The target was a phage RecA-dependent nuclease from Burkholderiales, possibly a single domain of it.

Target sequence: MTRAESAYLGKVARLGCACCQLLGVGEEDTPVEIHHIREGQGMAQRAPHWLAVPLCVPCHRGDRGVHGDRSILRQLKCTELELLSWVISRTQS

Starting antibody Fv, with heavy (HC) and light (LC) chains each numbered sequentially: VH: EVQLVQSGAEVKKPGESLKISCKGSGYDDILFIFGWVRQMPGEGLEWLGIIFDFSQLRKYSPSFQGQVTISVDKSINTAYLHWSSLKASDTAMYFCARIVVDILEGLRPTLVIGPWGQGTLVTVSS VL: EIQMTQSPSTLSASVGDRVTITCRASQSNEDFLAWYQQKPGKAPKLLIYKTDVLESGVPSRFSASGSGTEFTLTISGLQPDDFATYYCQQNYKGDLAFGQGTKVEIK

Predicted complex (target, then binder):
């Protein structure tokens, strides 16, 4: 992992949970895991660190989370790529 | 149509415990976000807190932090408001409500309250 | 923490009047605000969400506007059913702050 990728993931992590933020109850600088979007990726190692979305444990790996039954995405009426779009918008000036 | 049905009115004495309930029905979604609102006699609306059923994330009003417990049993779509020791100042109408999230242009959230339960009147007197 | 202040606290009006209720936020938060109507002994009812969008079934005589810290609810041609208490509300990071209420009474 490059220094640029590490610095970017640091910025992403400070946003707090993207799903909780979109629900209107989230706070910055709360504990998150980094969810790496795999849509459109094969077994090749391509840009894995830039396609990153910060998620709290329930929204990431919980029963209703992105790695669960994905009900959180249905509630938010958004895709993982739209979550990524939100992250990019919040990490740009 | 989403409906919220609350447990019946309660008459209690100071120091007693109490748990009132709010059962949701008519949902298409499997995620429930509940809020509790207090209205003291002749007064306005005061939020107590919200809870997300999927994460058990709780947000309490600072005025009520440590005074009540909000919980949810997602298997029966029911939210609870619990006092371990009631005070006379807890006498009020308590409403539950579903919290609706609407995501707008630019992925900005809006939280609105509705539908509401019918209310549970809690009276605490010696 | 955000505080919502409504004015006036009480308003006396006649059927057919145009009434305006103001809600002021202590700080700029989001552009979105909700309005509720409550009658005695009843649960509140959502009237307006997203600052200016009428909830389904709400009469067109209700309208609302605002941005930043200043928001208004207007009833054009007050009807007997409109005598009630009105509350504004915003969310700030899970703080569902209500205004203190505006009671609309018959003159």
């Amino acid at each position: 992992m490059t220094r640029a990728e590490s610095a970017y993931l640091g910025k992403v992590a400070r946003l707090g949970c993207a799903c909780c933020q979109l629900l209107g109850v989230g706070e910055e600088d709360t504990p998150v895991e980094i969810h790496h979007i795999r849509e459109g990726q094969g077994m090749a190692q391509r840009a894995p660190h830039w396609l990153a979305v910060p998620l709290c444990v329930p929204c990431h790996r919980g029963d209703r989370g992105v790695h669960g039954d994905r009900s959180i995405l249905r509630q938010l009426k958004c895709t993982e790529l739209e979550l990524l779009s939100w992250v990019i918008s919040r990490t740009q000036s | 149509e989403v409906q919220l049905v609350q447990s019946g009115a309660e008459v209690k004495k100071p120091g007693e415990s109490l748990k009132i309930s709010c059962k949701g029905s008519g949902y298409d979604d499997i995620l429930f976000i509940f809020g509790w609102v207090r209205q003291m006699p002749g007064e306005g609306l005061e939020w107590l807190g919200i809870i997300f059923d999927f994460s058990q994330l709780r947000k309490y009003s600072p005025s009520f932090q440590g005074q009540v417990t909000i919980s949810v049993d997602k298997s029966i779509n029911t939210a609870y408001l619990h006092w371990s020791s009631l005070k006379a100042s807890d006498t009020a109408m308590y409403f539950c409500a579903r919290i609706v999230v609407d995501i707008l242009e630019g992925l900005r959230p809006t939280l609105v309250i509705g539908p509401w339960g019918q209310g549970t009147l809690v009276t605490v007197s010696s | 923490e955000i505080q919502m202040t409504q004015s006036p606290s009480t308003l006396s009006a006649s059927v057919g009047d145009r009434v305006t209720i103001t809600c002021r936020a202590s700080q700029s938060n989001e552009d979105f605000l909700a309005w509720y109507q409550q009658k005695p002994g009843k649960a509140p009812k959502l009237l307006i969400y997203k600052t200016d969008v009428l909830e389904s079934g709400v009469p067109s005589r209700f309208s609302a506007s605002g941005s930043g810290t200043e928001f208004t609810l207007t009833i054009s041609g007050l009807q007997p059913d409109d005598f009630a208490t009105y509350y504004c509300q915003q969310n700030y990071k899970g703080d569902l702050a209500f205004g203190q209420g505006t009671k609309v009474e018959i003159k």

All structures here were modeled, and every binding outcome is a prediction drawn from them, not a measurement.

## Mutant 1: Two smaller hydrophobes

HC p.Phe52Leu with p.Ile103Val was classified as affinity-enhancing in the prediction. Phe52, in CDR-H2, had rested against target Leu23, and Ile103, in CDR-H3, against target Leu22 and Leu76. Their smaller replacements only grazed those residues, and HC Lys59 lost its salt bridge to target Glu27. The contacts did not explain the gain, but this mutant became the parent.

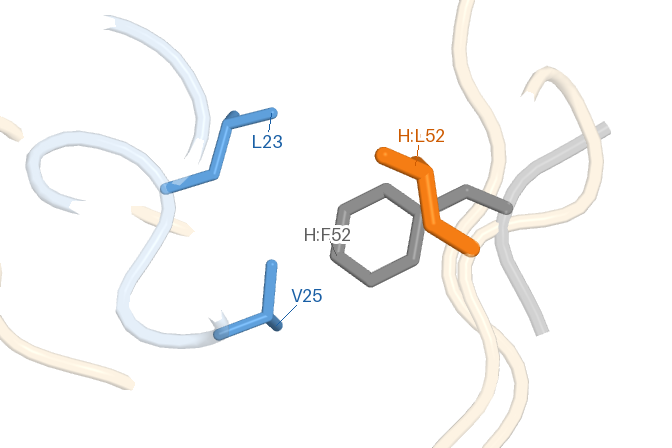
HC p.Phe52Leu near target Leu23 and Val25, with the old side chain gray, the new one orange and target residues blue. In every panel, a dashed line is a polar contact in that particular model; only those that persist from model to model count as bonds in the text.

## Mutant 2: Proline in CDR-H2

HC p.Ser55Pro, p.Lys59Ile and p.Leu111Val together weakened the predicted interaction. Pro55 added target Cys59 to serine's contact with Pro58, Ile59 stayed against target Val25, and Val111 remained marginal. Despite gains elsewhere, HC Ile50 and Leu57 both lost target Val25, and Leu57 also lost Cys20. Proline restricts the backbone and may have unsettled CDR-H2. The parent was kept.

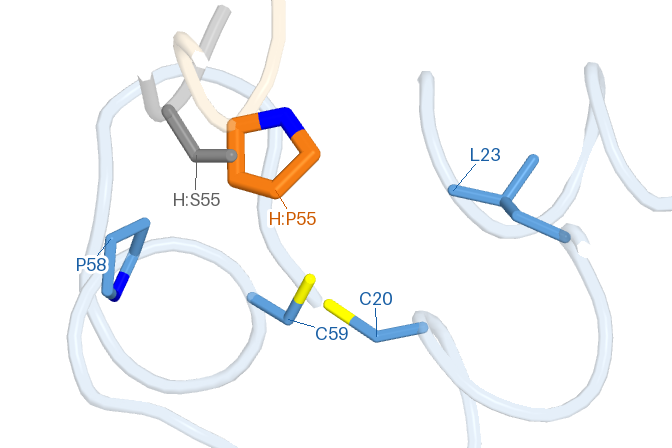
HC p.Ser55Pro with target Cys20, Leu23, Pro58 and Cys59.

## Mutant 3: CDR-H1 and position 57

With HC p.Ile30Pro, p.Leu31Ile and p.Leu57Arg, the binder's modeled hold tightened. In CDR-H1, Pro30 preserved the contacts with target Arg64 and Ser71. Leu31 had lain against target Ile72 and Gln75, and Ile31 reached Arg64 and Ser71 as well. Arg57 kept leucine's contacts with target Cys20 and Val25, plausibly through its long aliphatic stem. Broader coverage by CDR-H1 may have helped, and all three mutations were carried forward.

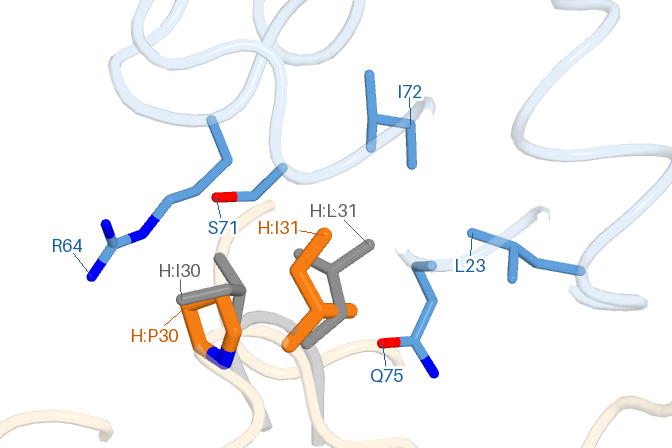
HC p.Leu31Ile and p.Ile30Pro with target Arg64, Ser71, Ile72 and Gln75.

## Mutant 4: An amide at position 52

Introducing HC p.Ile33Leu, p.Leu52Asn and p.Pro109Ala sharply lowered predicted affinity. Leu52 had by now settled against target Leu23 and Val25, whereas Asn52 retained only Val25. Leu33 added Val25 to its Leu23 contact, and Ala109 only brushed target Leu22, where proline had rested. HC Ile31 also lost target Arg64 and Ser71.

An amide is costly to bury against hydrocarbon, which made Asn52 a plausible culprit. None of these mutations was retained.

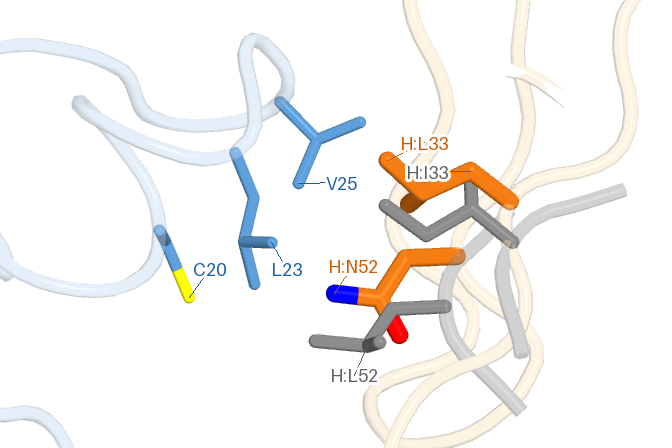
HC p.Leu52Asn and p.Ile33Leu with target Cys20, Leu23 and Val25.

## Mutant 5: Redistributing bulk

The HC p.Ile50Trp, p.Phe54Ser and p.Leu107Arg variant underperformed the parent in predicted binding. Trp50 kept target Val25 but lost Gly24. Phe54 had nestled among target Pro58, Arg64 and Ile72, while little Ser54 just skimmed Pro58. Leu107 had covered target Leu22, Cys78, Glu82 and Trp86, and Arg107 held only Leu22.

The binder shifted position, and a new salt bridge from HC Asp28 to target Arg64 apparently could not offset the lost packing. The parent stayed.

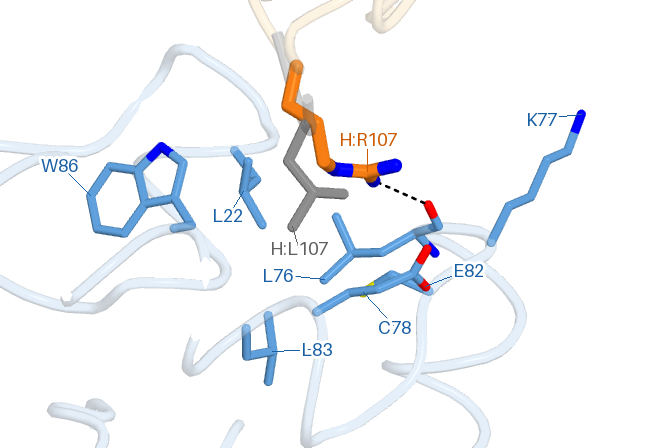
HC p.Leu107Arg with target Leu22, Cys78, Glu82 and Trp86.

## Mutant 6: A charge at position 31

HC p.Ile31Asp, p.Val103Ile and p.Leu111His were jointly predicted to be affinity-reducing. Asp31 formed a salt bridge with target Arg64 and hydrogen bonds with Ser71 and Gln75, but gave up isoleucine's contact with Ile72. Ile103 added target Leu22 to its Leu76 contact, and His111 hydrogen-bonded to the backbone of target Leu23, which leucine had only brushed.

Stripping water from a carboxylate may have cost more than the new bonds repaid. The set was dropped.

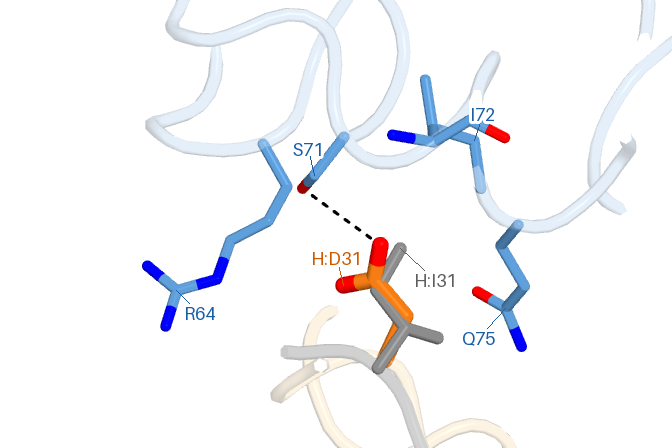
HC p.Ile31Asp with target Arg64, Ser71, Ile72 and Gln75.

## Mutant 7: Tyrosine, glycine and arginine

HC p.Phe54Tyr, p.Leu107Gly and p.Leu111Arg strengthened the modeled interaction. Tyr54 gave up target Ile72 but stayed against Pro58 and Arg64, adding hydrogen bonds to the backbone of Pro58, Asp63 and Arg64. Arg111 bonded to the backbone of target Leu22, replacing leucine's glancing contacts.

Gly107 surrendered most of leucine's packing, yet HC Val101, Asp102 and Val103 gained target Leu76, Lys77 and Leu22, respectively. Removing that bulk perhaps let CDR-H3 settle closer. All three mutations entered the parent.

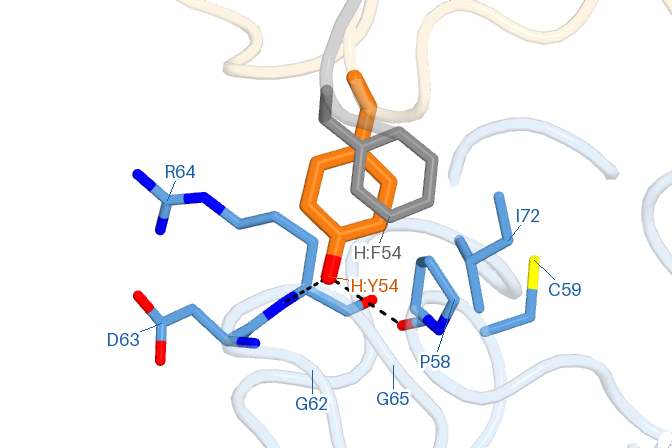
HC p.Phe54Tyr with target Pro58, Asp63, Arg64 and Ile72.

## Mutant 8: Removing a hydroxyl

With HC p.Tyr54Phe and p.Leu104Met, the predicted hold loosened. Phe54 regained target Ile72 but lost tyrosine's backbone hydrogen bonds, and HC Leu52 slipped off target Val25. Leu104 had only grazed target Glu82, and Met104 found no stable partner. Since position 104 had contributed so little contact, the missing hydroxyl was the likelier cause. The parent kept its tyrosine.

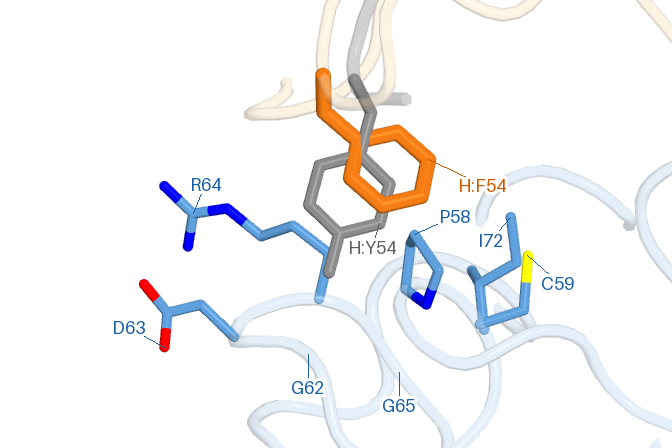
HC p.Tyr54Phe with target Pro58, Asp63, Arg64 and Ile72.

## Mutant 9: Glutamine at position 54

Introducing HC p.Tyr54Gln, p.Arg58Asp and p.Ile99Tyr greatly reduced computed affinity. Gln54 retained contact with target Arg64 but lost Pro58 and the backbone hydrogen bonds. Asp58 lost arginine's faint contact with target Val25. Tyr99, replacing an isoleucine that skimmed target Gln75, bonded to the Leu23 backbone.

A flexible polar side chain apparently could not replace a rigid ring that both filled space and positioned a hydroxyl, though the other mutations may have contributed. The parent was unchanged.

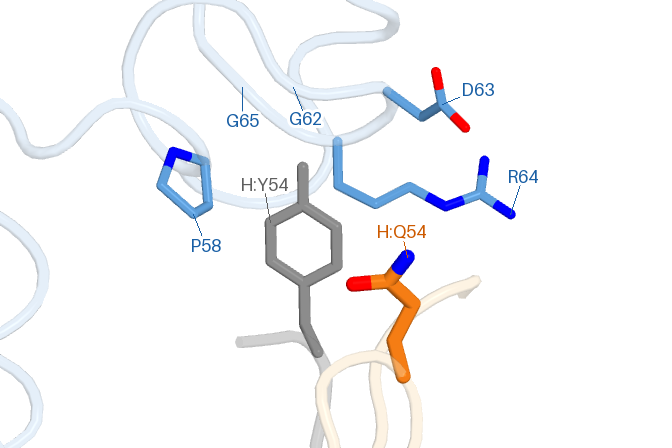
HC p.Tyr54Gln with target Pro58, Asp63 and Arg64.

## Mutant 10: Across the heavy-chain loops

The variant with HC p.Ile33Leu, p.Arg58Lys, p.Glu105Ser and p.Pro109Ala was predicted to outperform the parent. Position 33 still lay against target Leu23, position 58 still grazed Val25, and position 105 still lacked a steady partner. Ala109 touched target Leu22 more lightly than proline had. These contacts offered no clear reason for the gain.

All four mutations were carried forward. Leu33 and Ala109 had also appeared in mutant 4, so suspicion there fell further on Asn52, although the parents differed.

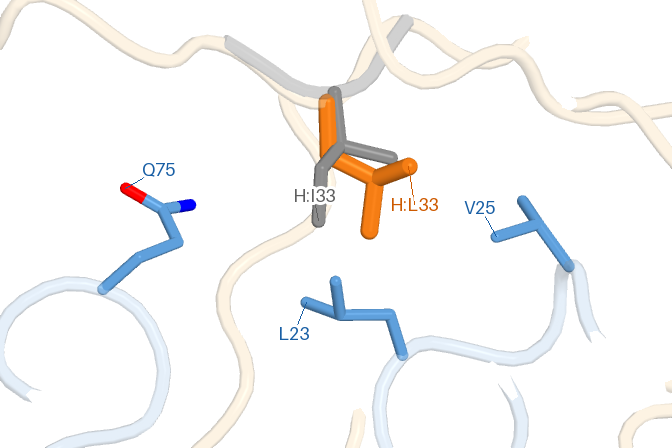
HC p.Ile33Leu with target Leu23, Val25 and Gln75.

## Mutant 11: Glutamates on both chains

HC p.Val100Glu and p.Leu104Ser with LC p.Gly94Glu came out affinity-neutral in the prediction. HC Glu100 turned a faint contact with target Lys77 into a salt bridge, and HC Ser104 newly brushed target Glu82. In CDR-L3, Glu94 formed a salt bridge with target Arg90, whereas glycine had only skimmed Gly24. Water competes well for exposed charges, which may explain the lack of benefit. The parent was retained.

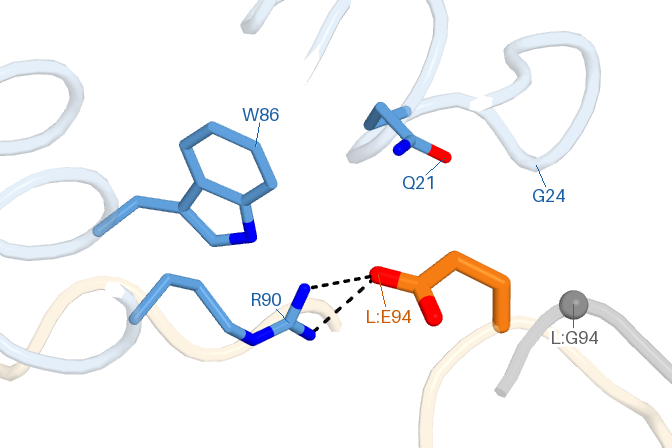
LC p.Gly94Glu with target Gly24, Trp86 and Arg90.

## Mutant 12: Acids in CDR-H3

HC p.Val100Glu with p.Asp102Glu left the modeled interaction essentially alone. This time Glu100 merely grazed target Lys77, as valine had, suggesting that its earlier salt bridge was fragile. Glu102 lay against Lys77 just as the shorter aspartate had. Neither mutation was adopted.

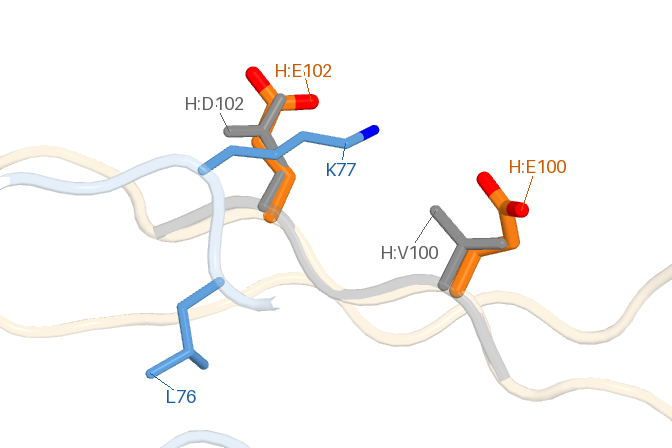
HC p.Asp102Glu and p.Val100Glu with target Leu76 and Lys77.

## Mutant 13: Serines and like-charge swaps

With HC p.Leu33Ser, p.Arg57Lys, p.Asp102Glu and p.Gly106Ser, the predicted grip held about steady. Ser33 lost target Leu23, and Lys57 kept Cys20 and Val25 but lost Cys56. Glu102 stayed against target Lys77, while Ser106, like glycine, only brushed Ser89.

HC Val103 traded target Leu76 for Glu82, and HC Val101 gained Leu22, so rearrangement in CDR-H3 may have offset the losses. The parent stayed.

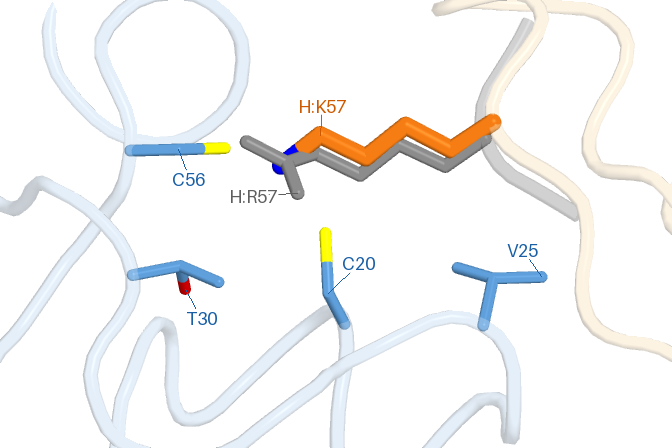
HC p.Arg57Lys with target Cys20, Val25 and Cys56.

## Mutant 14: Two glutamates revisited

Introducing HC p.Asp102Glu and LC p.Gly94Glu kept computed affinity about where it was. HC Glu102 preserved the contact with target Lys77, and LC Glu94 again exchanged a light touch on target Gly24 for a salt bridge with Arg90. That pairing recurred without evident benefit, and the mutations were set aside.

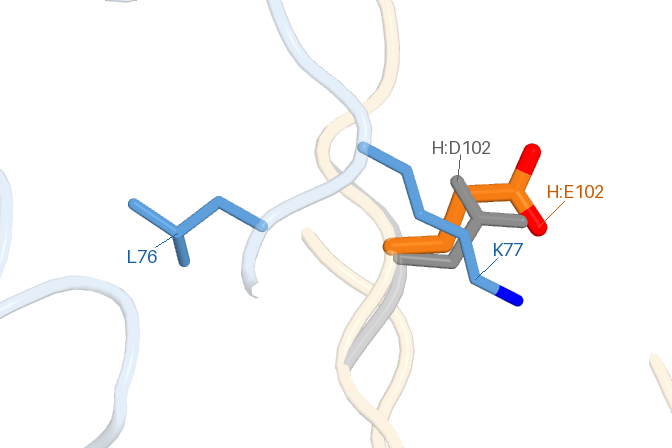
HC p.Asp102Glu with target Leu76 and Lys77.

## Mutant 15: Trimming the margins

The HC p.Ile99Val and LC p.Lys93Ser variant paralleled the parent in predicted binding. HC position 99 only skimmed target Gln75 with either side chain, and LC position 93 had no stable partner before or after. Nearby contacts shuffled a little, but these positions seemed too peripheral to matter. The parent was kept.

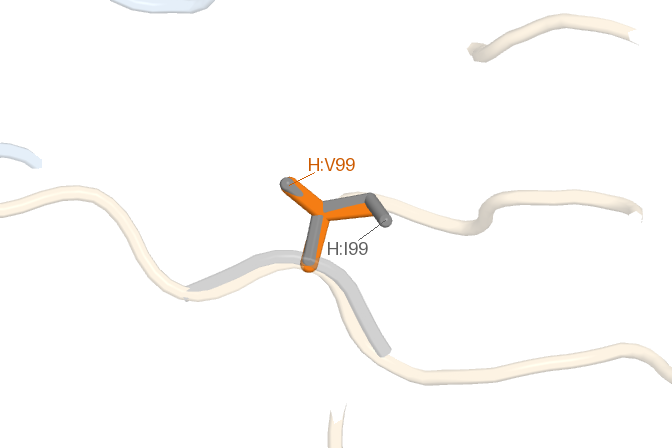
HC p.Ile99Val, with no target residue close enough to be drawn.

## Mutant 16: A charge at position 30

HC p.Pro30Asp, p.Ser55Thr and p.Ser105Glu with LC p.Lys93Ser were predicted to be affinity-neutral. Asp30 gained a salt bridge with target Arg64 but lost proline's contact with Ser71, perhaps an even trade. Thr55 rested on target Pro58 as serine had, while HC position 105 and LC position 93 still lacked steady contacts. The parent remained in place.

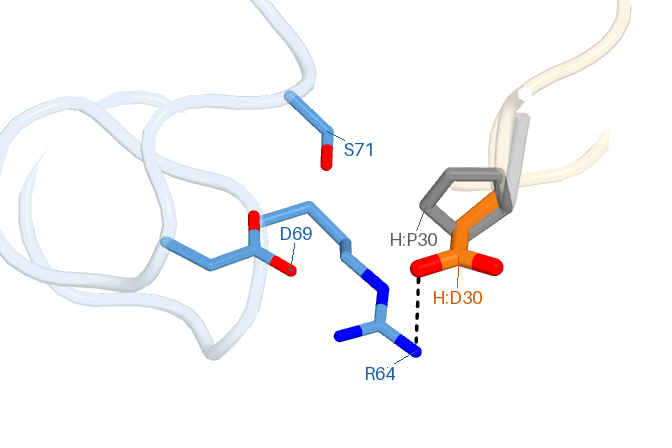
HC p.Pro30Asp with target Arg64, Asp69 and Ser71.

## What the target wanted

The best design was mutant 10, which also carried the mutations of mutants 1, 3 and 7. Its predicted binding was far better than the starting design's, and its interface was modeled with confidence.

Final sequence: VH: EVQLVQSGAEVKKPGESLKISCKGSGYDDPIFLFGWVRQMPGEGLEWLGIILDYSQRKKYSPSFQGQVTISVDKSINTAYLHWSSLKASDTAMYFCARIVVDVLSGGRATRVIGPWGQGTLVTVSS VL: EIQMTQSPSTLSASVGDRVTITCRASQSNEDFLAWYQQKPGKAPKLLIYKTDVLESGVPSRFSASGSGTEFTLTISGLQPDDFATYYCQQNYKGDLAFGQGTKVEIK

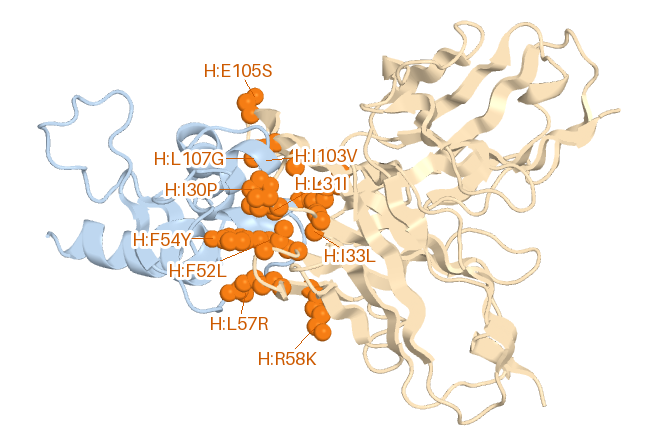
The final complex, with the target pale blue, the binder pale orange and side chains that differ from the start as orange spheres.

The predictions favored a heavy-chain interface combining nonpolar packing with hydrogen bonds to the target's backbone. Mutations always came in groups, so individual preferences remained inferences. The clearest was for tyrosine at HC 54, with its ring against target Pro58 and Arg64 and its hydroxyl available to the backbone there.

Target Leu23 and Val25 suited aliphatic side chains, notably Leu52 alongside Ile50 in the HC, with a long, basic residue tolerated at HC 57. HC Pro30 and Ile31 covered the surface around target Arg64, Ser71, Ile72 and Gln75. In CDR-H3, the favored arrangement set compact Val101 and Val103 against target Leu76 and the Leu22–Leu23 patch. Backbone hydrogen bonds completed it, linking HC Val103 to target Leu76, HC Gly107 to Arg90, and HC Arg111 to Gln21 and Leu22.

The predictions disfavored sets containing serine, glutamine or a return to phenylalanine at HC 54, asparagine at HC 52, aspartate at HC 31, or proline at HC 55. Mutants that added salt bridges to target Arg64, Lys77 or Arg90 brought no predicted gain.